Mutating a minibinder against a Streptomyces DUF6197 family protein

Target, a DUF6197 family protein from Streptomyces (possibly a single domain of it): MSETADILRYAARIISERGLHTGPHFAHADGSLDICAAIYLAAYGKQPAEFETDEDYSTTLIELSYEARQAIKALSASLPTEPPTVESAPGYEEPSHLEHVSRWASTGQFPDEQPPTAAEVTDHLVRTADALDSPPQSLAA

Starting minibinder, 63 residues: FVRRLIRMVSKLFNRYAPGSSRLRQMIEDAARAADAGGDDDEIIEALKEILALVMEEKRAAEQ

This is the structural model for those sequences.
């Protein structure tokens, strides 16, 4: 639990330092990162060059990576919207927490809503981490 | 869930390393394990190894 919170805090720090990438793929040549790429970097200390160029590889790598997947899942759960579904096998669908979080950070949660700023994204990451470490003691709080 | 990951890794294998009989066999073994109800964590670890090898072959071909 605390490891997930630490990862989310590191990701917020990475985004505040490098910038939030909201365009195609998981990273931009200017150094900015998609939120899921920042989480992966926070978890493993690595940023494959393919984050800039290969969306299929990058998605696959992140989904295979347990610690990144758990942090993304925790963040997805903190959002007020439901994760979109993706086809897992013919006739079967599963939620995509990665798509949920990435869409939120790049386009916002609702139609007609402006995308969040990088500061709003990093604030949300920190609040999610804080909630994981310190569950609410009062409903009024 | 593991079946989706197998499909994702297979897509990358077919794109970057389709001539590798070793990698093809490793993917087929992972698929058989998933069909037999094998341990998800073991299958995921195998997929991570396969993906790393696919990308090594891709990068070598680009040099």
């Amino acid at each position: 639990m605390s490891e997930t919170a630490d990862i989310l805090r590191y990701a917020a720090r990475i985004i505040s330092e490098r910038g939030l990438h909201t365009g195609p793929h998981f990273a931009h040549a200017d150094g900015s990162l998609d939120i899921c790429a920042a989480i992966y970097l926070a978890a493993y200390g690595k940023q494959p060059a393919e984050f800039e160029t290969d969306e299929d590889y990058s998605t696959t790598l992140i989904e295979l990576s347990y610690e990144a997947r758990q942090a993304i899942k925790a963040l997805s759960a903190s959002l007020p919207t439901e994760p979109p579904t993706v086809e897992s096998a013919p006739g079967y669908e599963e939620p995509s927490h990665l798509e949920h979080v990435s869409r939120w950070a790049s386009t916002g949660q609702f139609p007609d809503e402006q995308p969040p700023t990088a500061a709003e994204v990093t604030d949300h990451l920190v609040r999610t981490a804080d909630a994981l470490d310190s569950p609410p003691q009062s409903l009024a709080a | 869930f593991v079946r989706r990951l197998i499909r994702m890794v297979s897509k990358l294998f077919n794109r970057y390393a389709p001539g590798s009989s070793r990698l093809r066999q490793m993917i087929e073994d992972a698929a058989r394990a998933a069909d037999a109800g094998g341990d998800d964590d073991e299958i995921i670890e195998a997929l991570k190894e396969i993906l790393a090898l696919v990308m090594e072959e891709k990068r070598a071909a680009e040099q």

The site on the target combined a helical surface with a neighboring patch of strands. The helical part offered Y57, T60, L61 and L64 for packing, bordered by the acidic E50, D54 (in a loop), D56 and E63 and the basic R69. The strands contributed V86, E87, S88, A89 and E94. The binder faced this site with its first and third helices.

Every structure and outcome described here was computed, and none was measured. Each round mutated the best design so far, called the parent, and was compared with it.

Round 1. R59Y, in the binder's third helix, was predicted to be neutral. The arginine had formed a salt bridge with target E50, whereas the tyrosine hydrogen-bonded to that glutamate and packed against it. An uncharged hydrogen bond plus packing apparently served about as well as the ion pair. The starting design remained the parent.

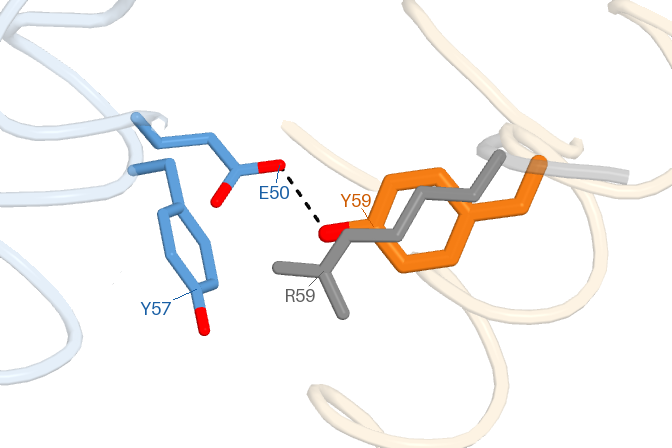
R59Y near target E50 and Y57, with the old side chain in gray, the new one in orange and target residues in blue. Only one of the repeated predictions is pictured each time, with dashes for its possible hydrogen bonds; the text follows the consensus of the predictions, so the two can differ.

Round 2. R32E left predicted binding essentially unchanged. This position lay in the binder's second helix, where neither arginine nor glutamate made a lasting contact with the target. Distance from the interface probably explained why a full charge reversal mattered so little. The mutation was not kept.

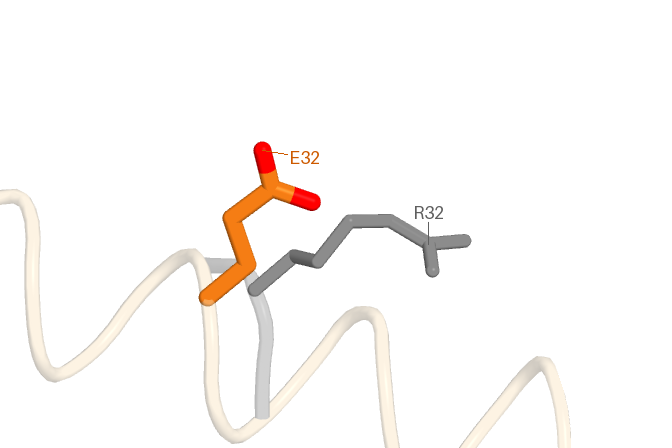
R32E, with no target residue near enough to be drawn.

Round 3. The first-helix mutation R4M was predicted to be neutral. R4 had formed salt bridges with target E63 and E94 and packed against V86, S88 and E94, while methionine retained only the contact with S88. The contacts did not explain this tolerance, although exposed salt bridges can contribute little once the cost of displacing water is paid. The parent kept R4.

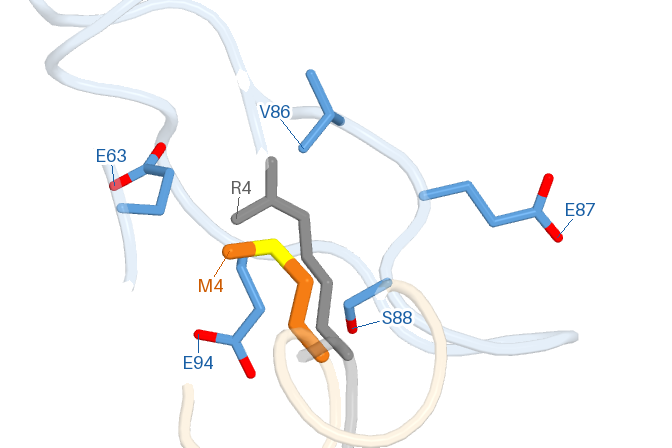
R4M beside target E63, V86, E87, S88 and E94.

Round 4. With R4A and L12A together, predicted binding was much weaker, and the binder could no longer be placed on the target with confidence. Alanine removed most of two first-helix side chains: R4, which had reached target E63 and the strands, and L12, which had rested on target D56, Y57 and T60. Since round 3 had shown the charge of R4 to be dispensable, lost packing was a plausible cause, but it could not be assigned to either position. Both mutations were discarded.

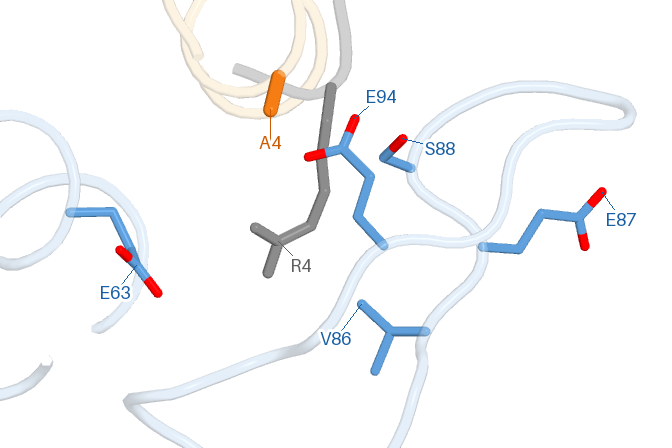
R4A with target E63, V86, E87, S88 and E94.

Round 5. The pair L12I and L51Y was predicted to be deleterious. Isoleucine, which branches closer to the backbone than leucine, still touched target D56 and Y57 but no longer T60. In the third helix, Y51 preserved the leucine's packing on target Y57, T60, L61 and L64 and added a hydrogen bond to the Y57 backbone, while binder M55 lost contact with target E50. Either mutation might have disturbed the fit, and neither was retained.

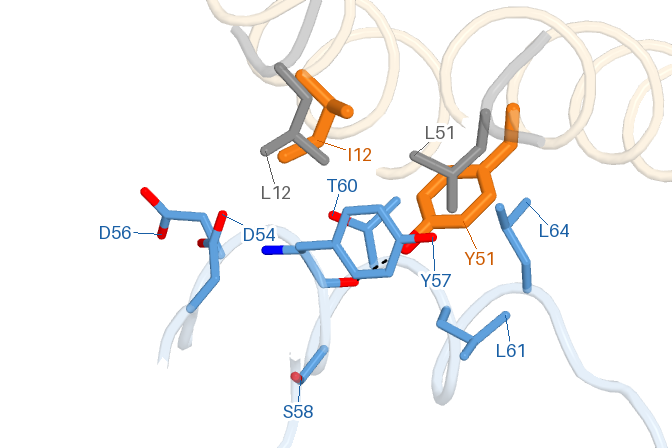
L51Y and L12I among target D54, D56, Y57, S58, T60, L61 and L64.

Round 6. Combining Y16V with L51Y made little difference to predicted binding. At the end of the first helix, valine gave up the tyrosine's hydrogen bond and packing with target D54 and touched target Y57 instead. Y51 made the same contacts as in round 5, and binder R7 gained a hydrogen bond to the target's E87 backbone. Tolerance of Y51 here cast suspicion on L12I in the previous round, although Y16V might have offset a cost. The parent was unchanged.

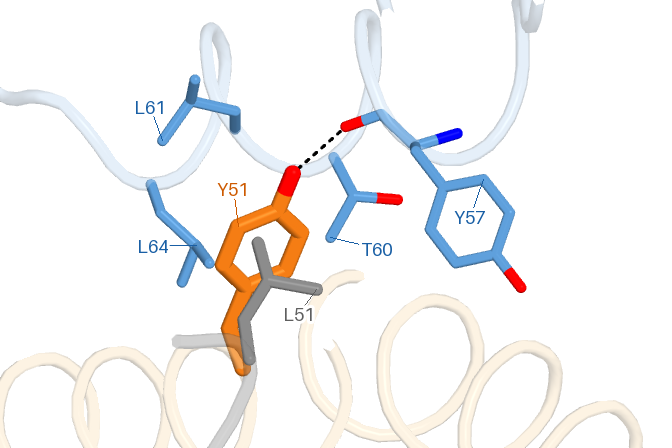
L51Y against target Y57, T60, L61 and L64.

Round 7. Predicted binding was weaker with L51W alone. Tryptophan packed on the same target residues as leucine, namely Y57, T60, L61 and L64, but farther along the helix binder M55 and R59 both lost their contacts with target E50. The bulky indole may have shifted the helix in a way that small gains by binder R7 and R15 could not repay. L51 stayed.

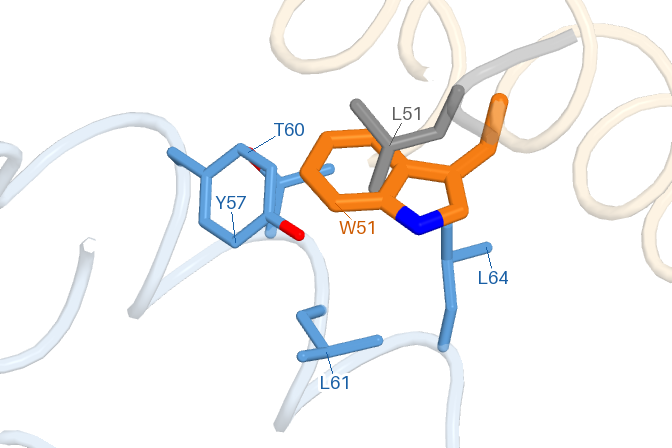
L51W against target Y57, T60, L61 and L64.

Round 8. L47F and K58E, both in the third helix, were together predicted to be deleterious. L47 had packed on target L64, which the larger phenylalanine only grazed, and binder R7 lost its hydrogen bond to the target's S88 backbone. Position 58 had no persistent contact before or after, but glutamate brought negative charge toward an acidic surface. Poorer packing, repulsion or both could have been responsible, and the pair was dropped.

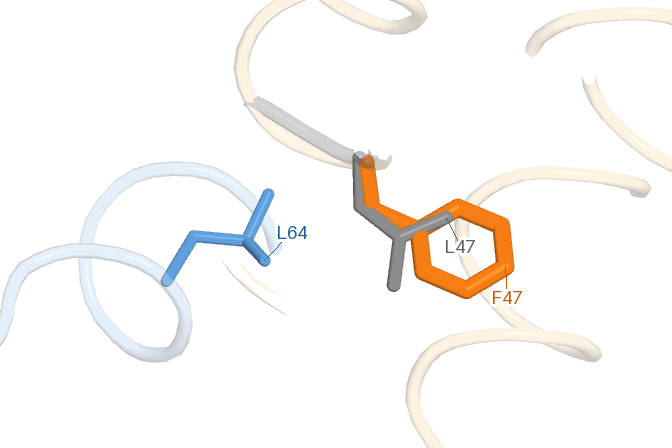
L47F next to target L64.

Round 9. V9M with Y16K gave weaker predicted binding. Both valine and methionine at position 9 merely brushed target T60 and L64, while K16 replaced the tyrosine's hydrogen bond and packing on target D54 with a salt bridge. Elsewhere in the first helix, L12 lost target T60 and R7 lost the target's S88 backbone. The new ion pair may have come with a poorer seating of the helix, and neither mutation was carried forward.

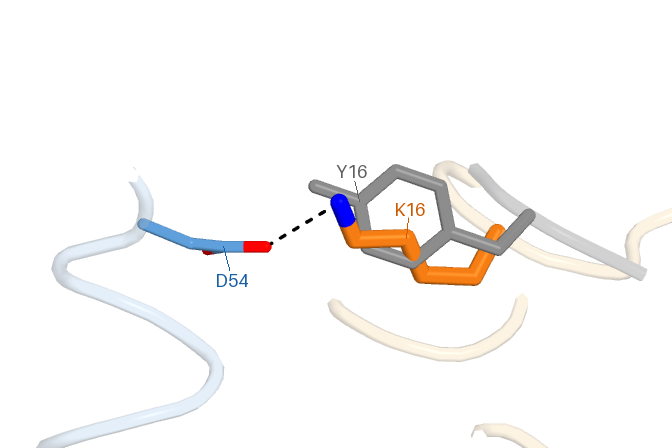
Y16K next to target D54.

Round 10. F1T, in the loop at the binder's N terminus, was predicted to be beneficial. Phenylalanine had packed on target R69. Threonine instead lay against target E94 and hydrogen-bonded to it through both its backbone and its side chain. These bonds probably helped fasten the end of the chain to the target's strands. The T1 design became the parent.

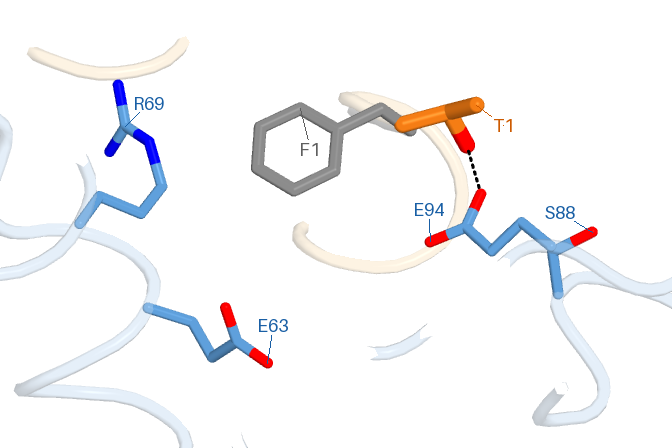
F1T with target E63, R69, S88 and E94.

Round 11. Predicted binding was stronger when M8Q and R59Y were added together. In the first helix, M8 had packed on target T59 and T60; glutamine kept the T60 packing and hydrogen-bonded to target T60 and E63, as suits an amide facing a hydroxyl and a carboxylate. Y59 again traded the salt bridge with target E50 for a hydrogen bond and packing. The neutral result for R59Y in round 1 pointed toward M8Q, but that test had used a different parent and M8Q was never tried alone. Both were carried forward.

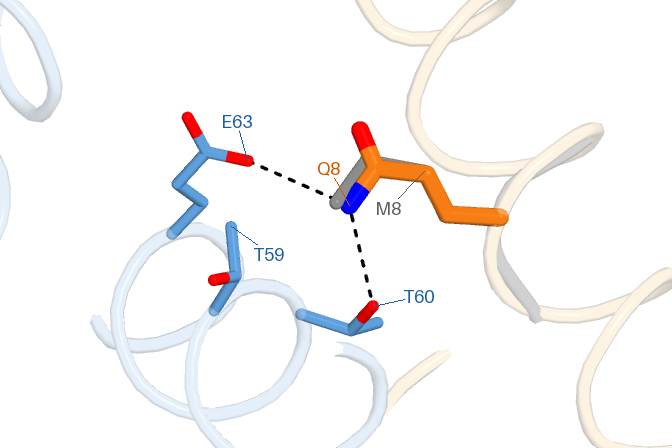
M8Q beside target T59, T60 and E63.

Round 12. The combination of R3P and Y59L was predicted to be deleterious. Position 3 scarcely reached target S88 with either side chain, though proline could have altered the start of the first helix. Leucine at 59 made no stable contact, forfeiting the hydrogen bond and packing with target E50. Both arginine and tyrosine had engaged that glutamate, so its loss was a reasonable, if unisolated, explanation. The parent stood.

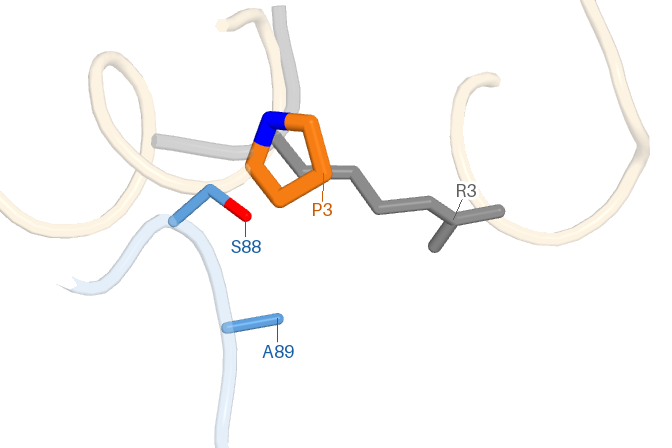
R3P near target S88 and A89.

Round 13. T1M made predicted binding stronger. Methionine lacked the threonine's side-chain hydrogen bond to target E94, but kept the one from its own backbone and packed on target R69, as the original phenylalanine had. Binder L5 lost its contact with target E63. The flexible methionine seemed to unite useful features of both earlier residues, and this design became the parent.

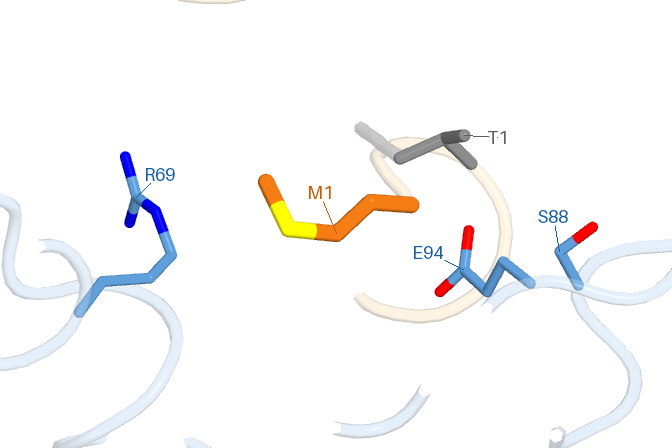
T1M with target R69, S88 and E94.

Round 14. R7S was predicted to be neutral. From the first helix, R7 had hydrogen-bonded to the target backbone at E87 and S88, whereas the short serine made no lasting contact. Binder L5 regained its packing on target E63. The arginine's bonds apparently added little overall, but the parent was not replaced.

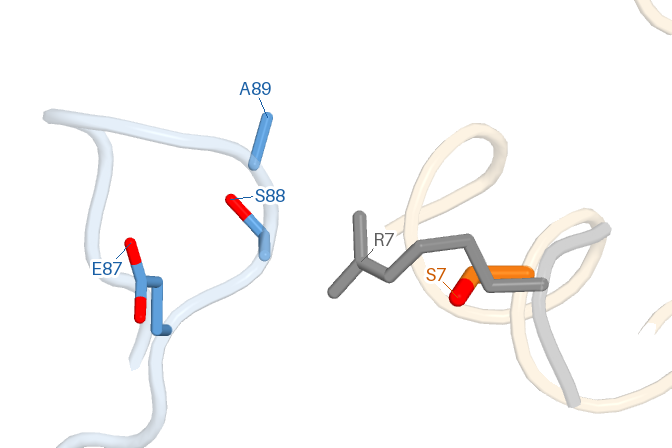
R7S opposite target E87, S88 and A89.

Round 15. Predicted binding was about the same with M55R. Arginine preserved the methionine's packing on target E50 and Y57, presumably through its long aliphatic stem, and added a salt bridge to E50. Binder K58 gained a salt bridge with target D54, while binder Y59 stopped packing on E50. Contacts around this glutamate may simply have been redistributed. M55 was retained.

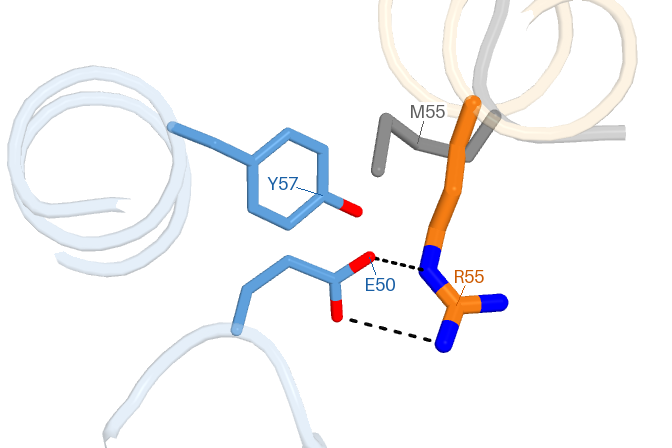
M55R against target E50 and Y57.

Round 16. The conservative mutation R15K was predicted to be neutral. Near the end of the first helix, R15 had formed salt bridges with target D54 and D56, while lysine hardly touched D54. The preserved positive charge may have suited this acidic edge even without close pairing. The parent kept its arginine.

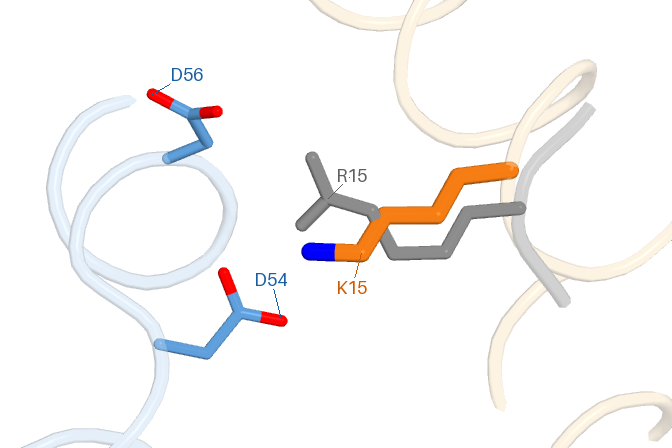
R15K near target D54 and D56.

Round 17. R7K had no appreciable effect on predicted binding. Like serine in round 14, lysine lost the hydrogen bonds to the target's E87 and S88 backbone and found no steady partner. The two results suggested that neither those bonds nor the charge at this position mattered much. R7 remained.

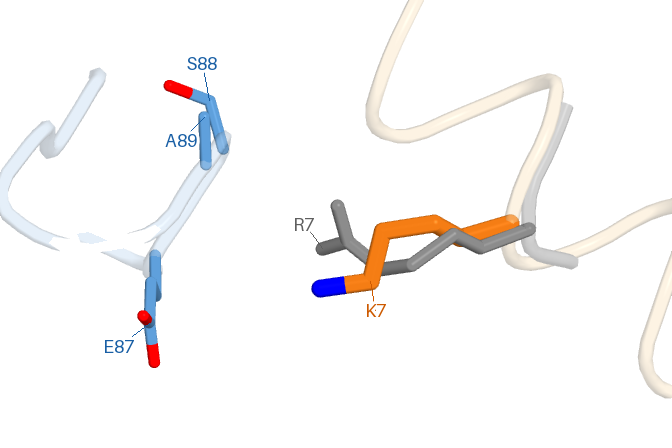
R7K opposite target E87, S88 and A89.

Round 18. K58Q was predicted to be deleterious. Although K58 had made no steady contact in the starting design, in this parent it formed a salt bridge with target E50. Glutamine lost that interaction, and new packing of binder K48 on target S65 did not compensate. Positive charge here appeared useful, consistent with the result for the pair containing K58E in round 8. The lysine was kept.

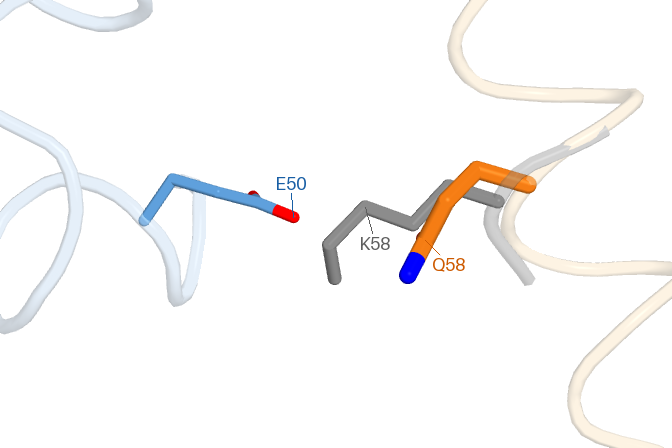
K58Q near target E50.

Round 19. Q8V together with M55F made predicted binding much weaker. Q8 had packed on target T60, whereas valine touched target D56 instead; F55 packed on target E50 and Y57 much as methionine had. Binder L12 also lost target T60, and binder L51 lost target L64, although binder L5 and K11 gained some packing. A β-branched residue in the first helix, a rigid ring in the third, or both may have unsettled the center of the interface. Neither was adopted.

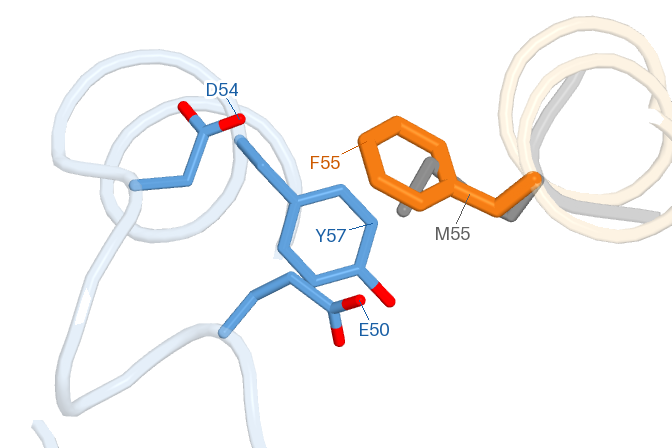
M55F with target E50, D54 and Y57.

The best design overall was that of round 13, which differed from the start by F1M, M8Q and R59Y. Its predicted binding was much stronger than that of the starting design, and its interface was modelled with confidence. In this model Q8 packed on target T60 without the hydrogen bonds seen in round 11, so their importance remained uncertain.

Final sequence: MVRRLIRQVSKLFNRYAPGSSRLRQMIEDAARAADAGGDDDEIIEALKEILALVMEEKYAAEQ

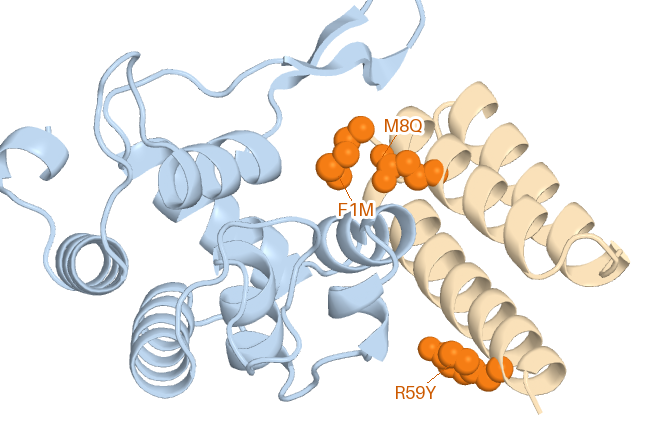
The whole final complex, with the target in pale blue, the binder in pale orange and the side chains that differ from the start as orange spheres.

Taken together, the predictions favored a center of medium-sized aliphatic side chains. Binder L12 and L51 covered the surface around target Y57, T60 and L61, and binder L5, I44, L47, K48 and L51 surrounded target L64. Around this center they favored methionine at binder position 1, reaching target R69 with its backbone bonded to E94, and lysine at 58, paired with target E50. Glutamine at 8, against target T60, was favored in combination with tyrosine at 59, against E50, and position 55 accepted a long, flexible methionine or arginine. The arginines at 4, 7 and 15 could each be replaced with little predicted effect, despite their polar contacts.

The predictions argued most directly against tryptophan at binder position 51 and against removing the positive charge at 58. Less certainly, because the mutations came in pairs, they disfavored shortening or β-branching L12, phenylalanine at 47 or 55, valine at 8, and a residue at 59 unable to hydrogen-bond to target E50. Preserving the central packing appeared to matter more than adding salt bridges at the rim.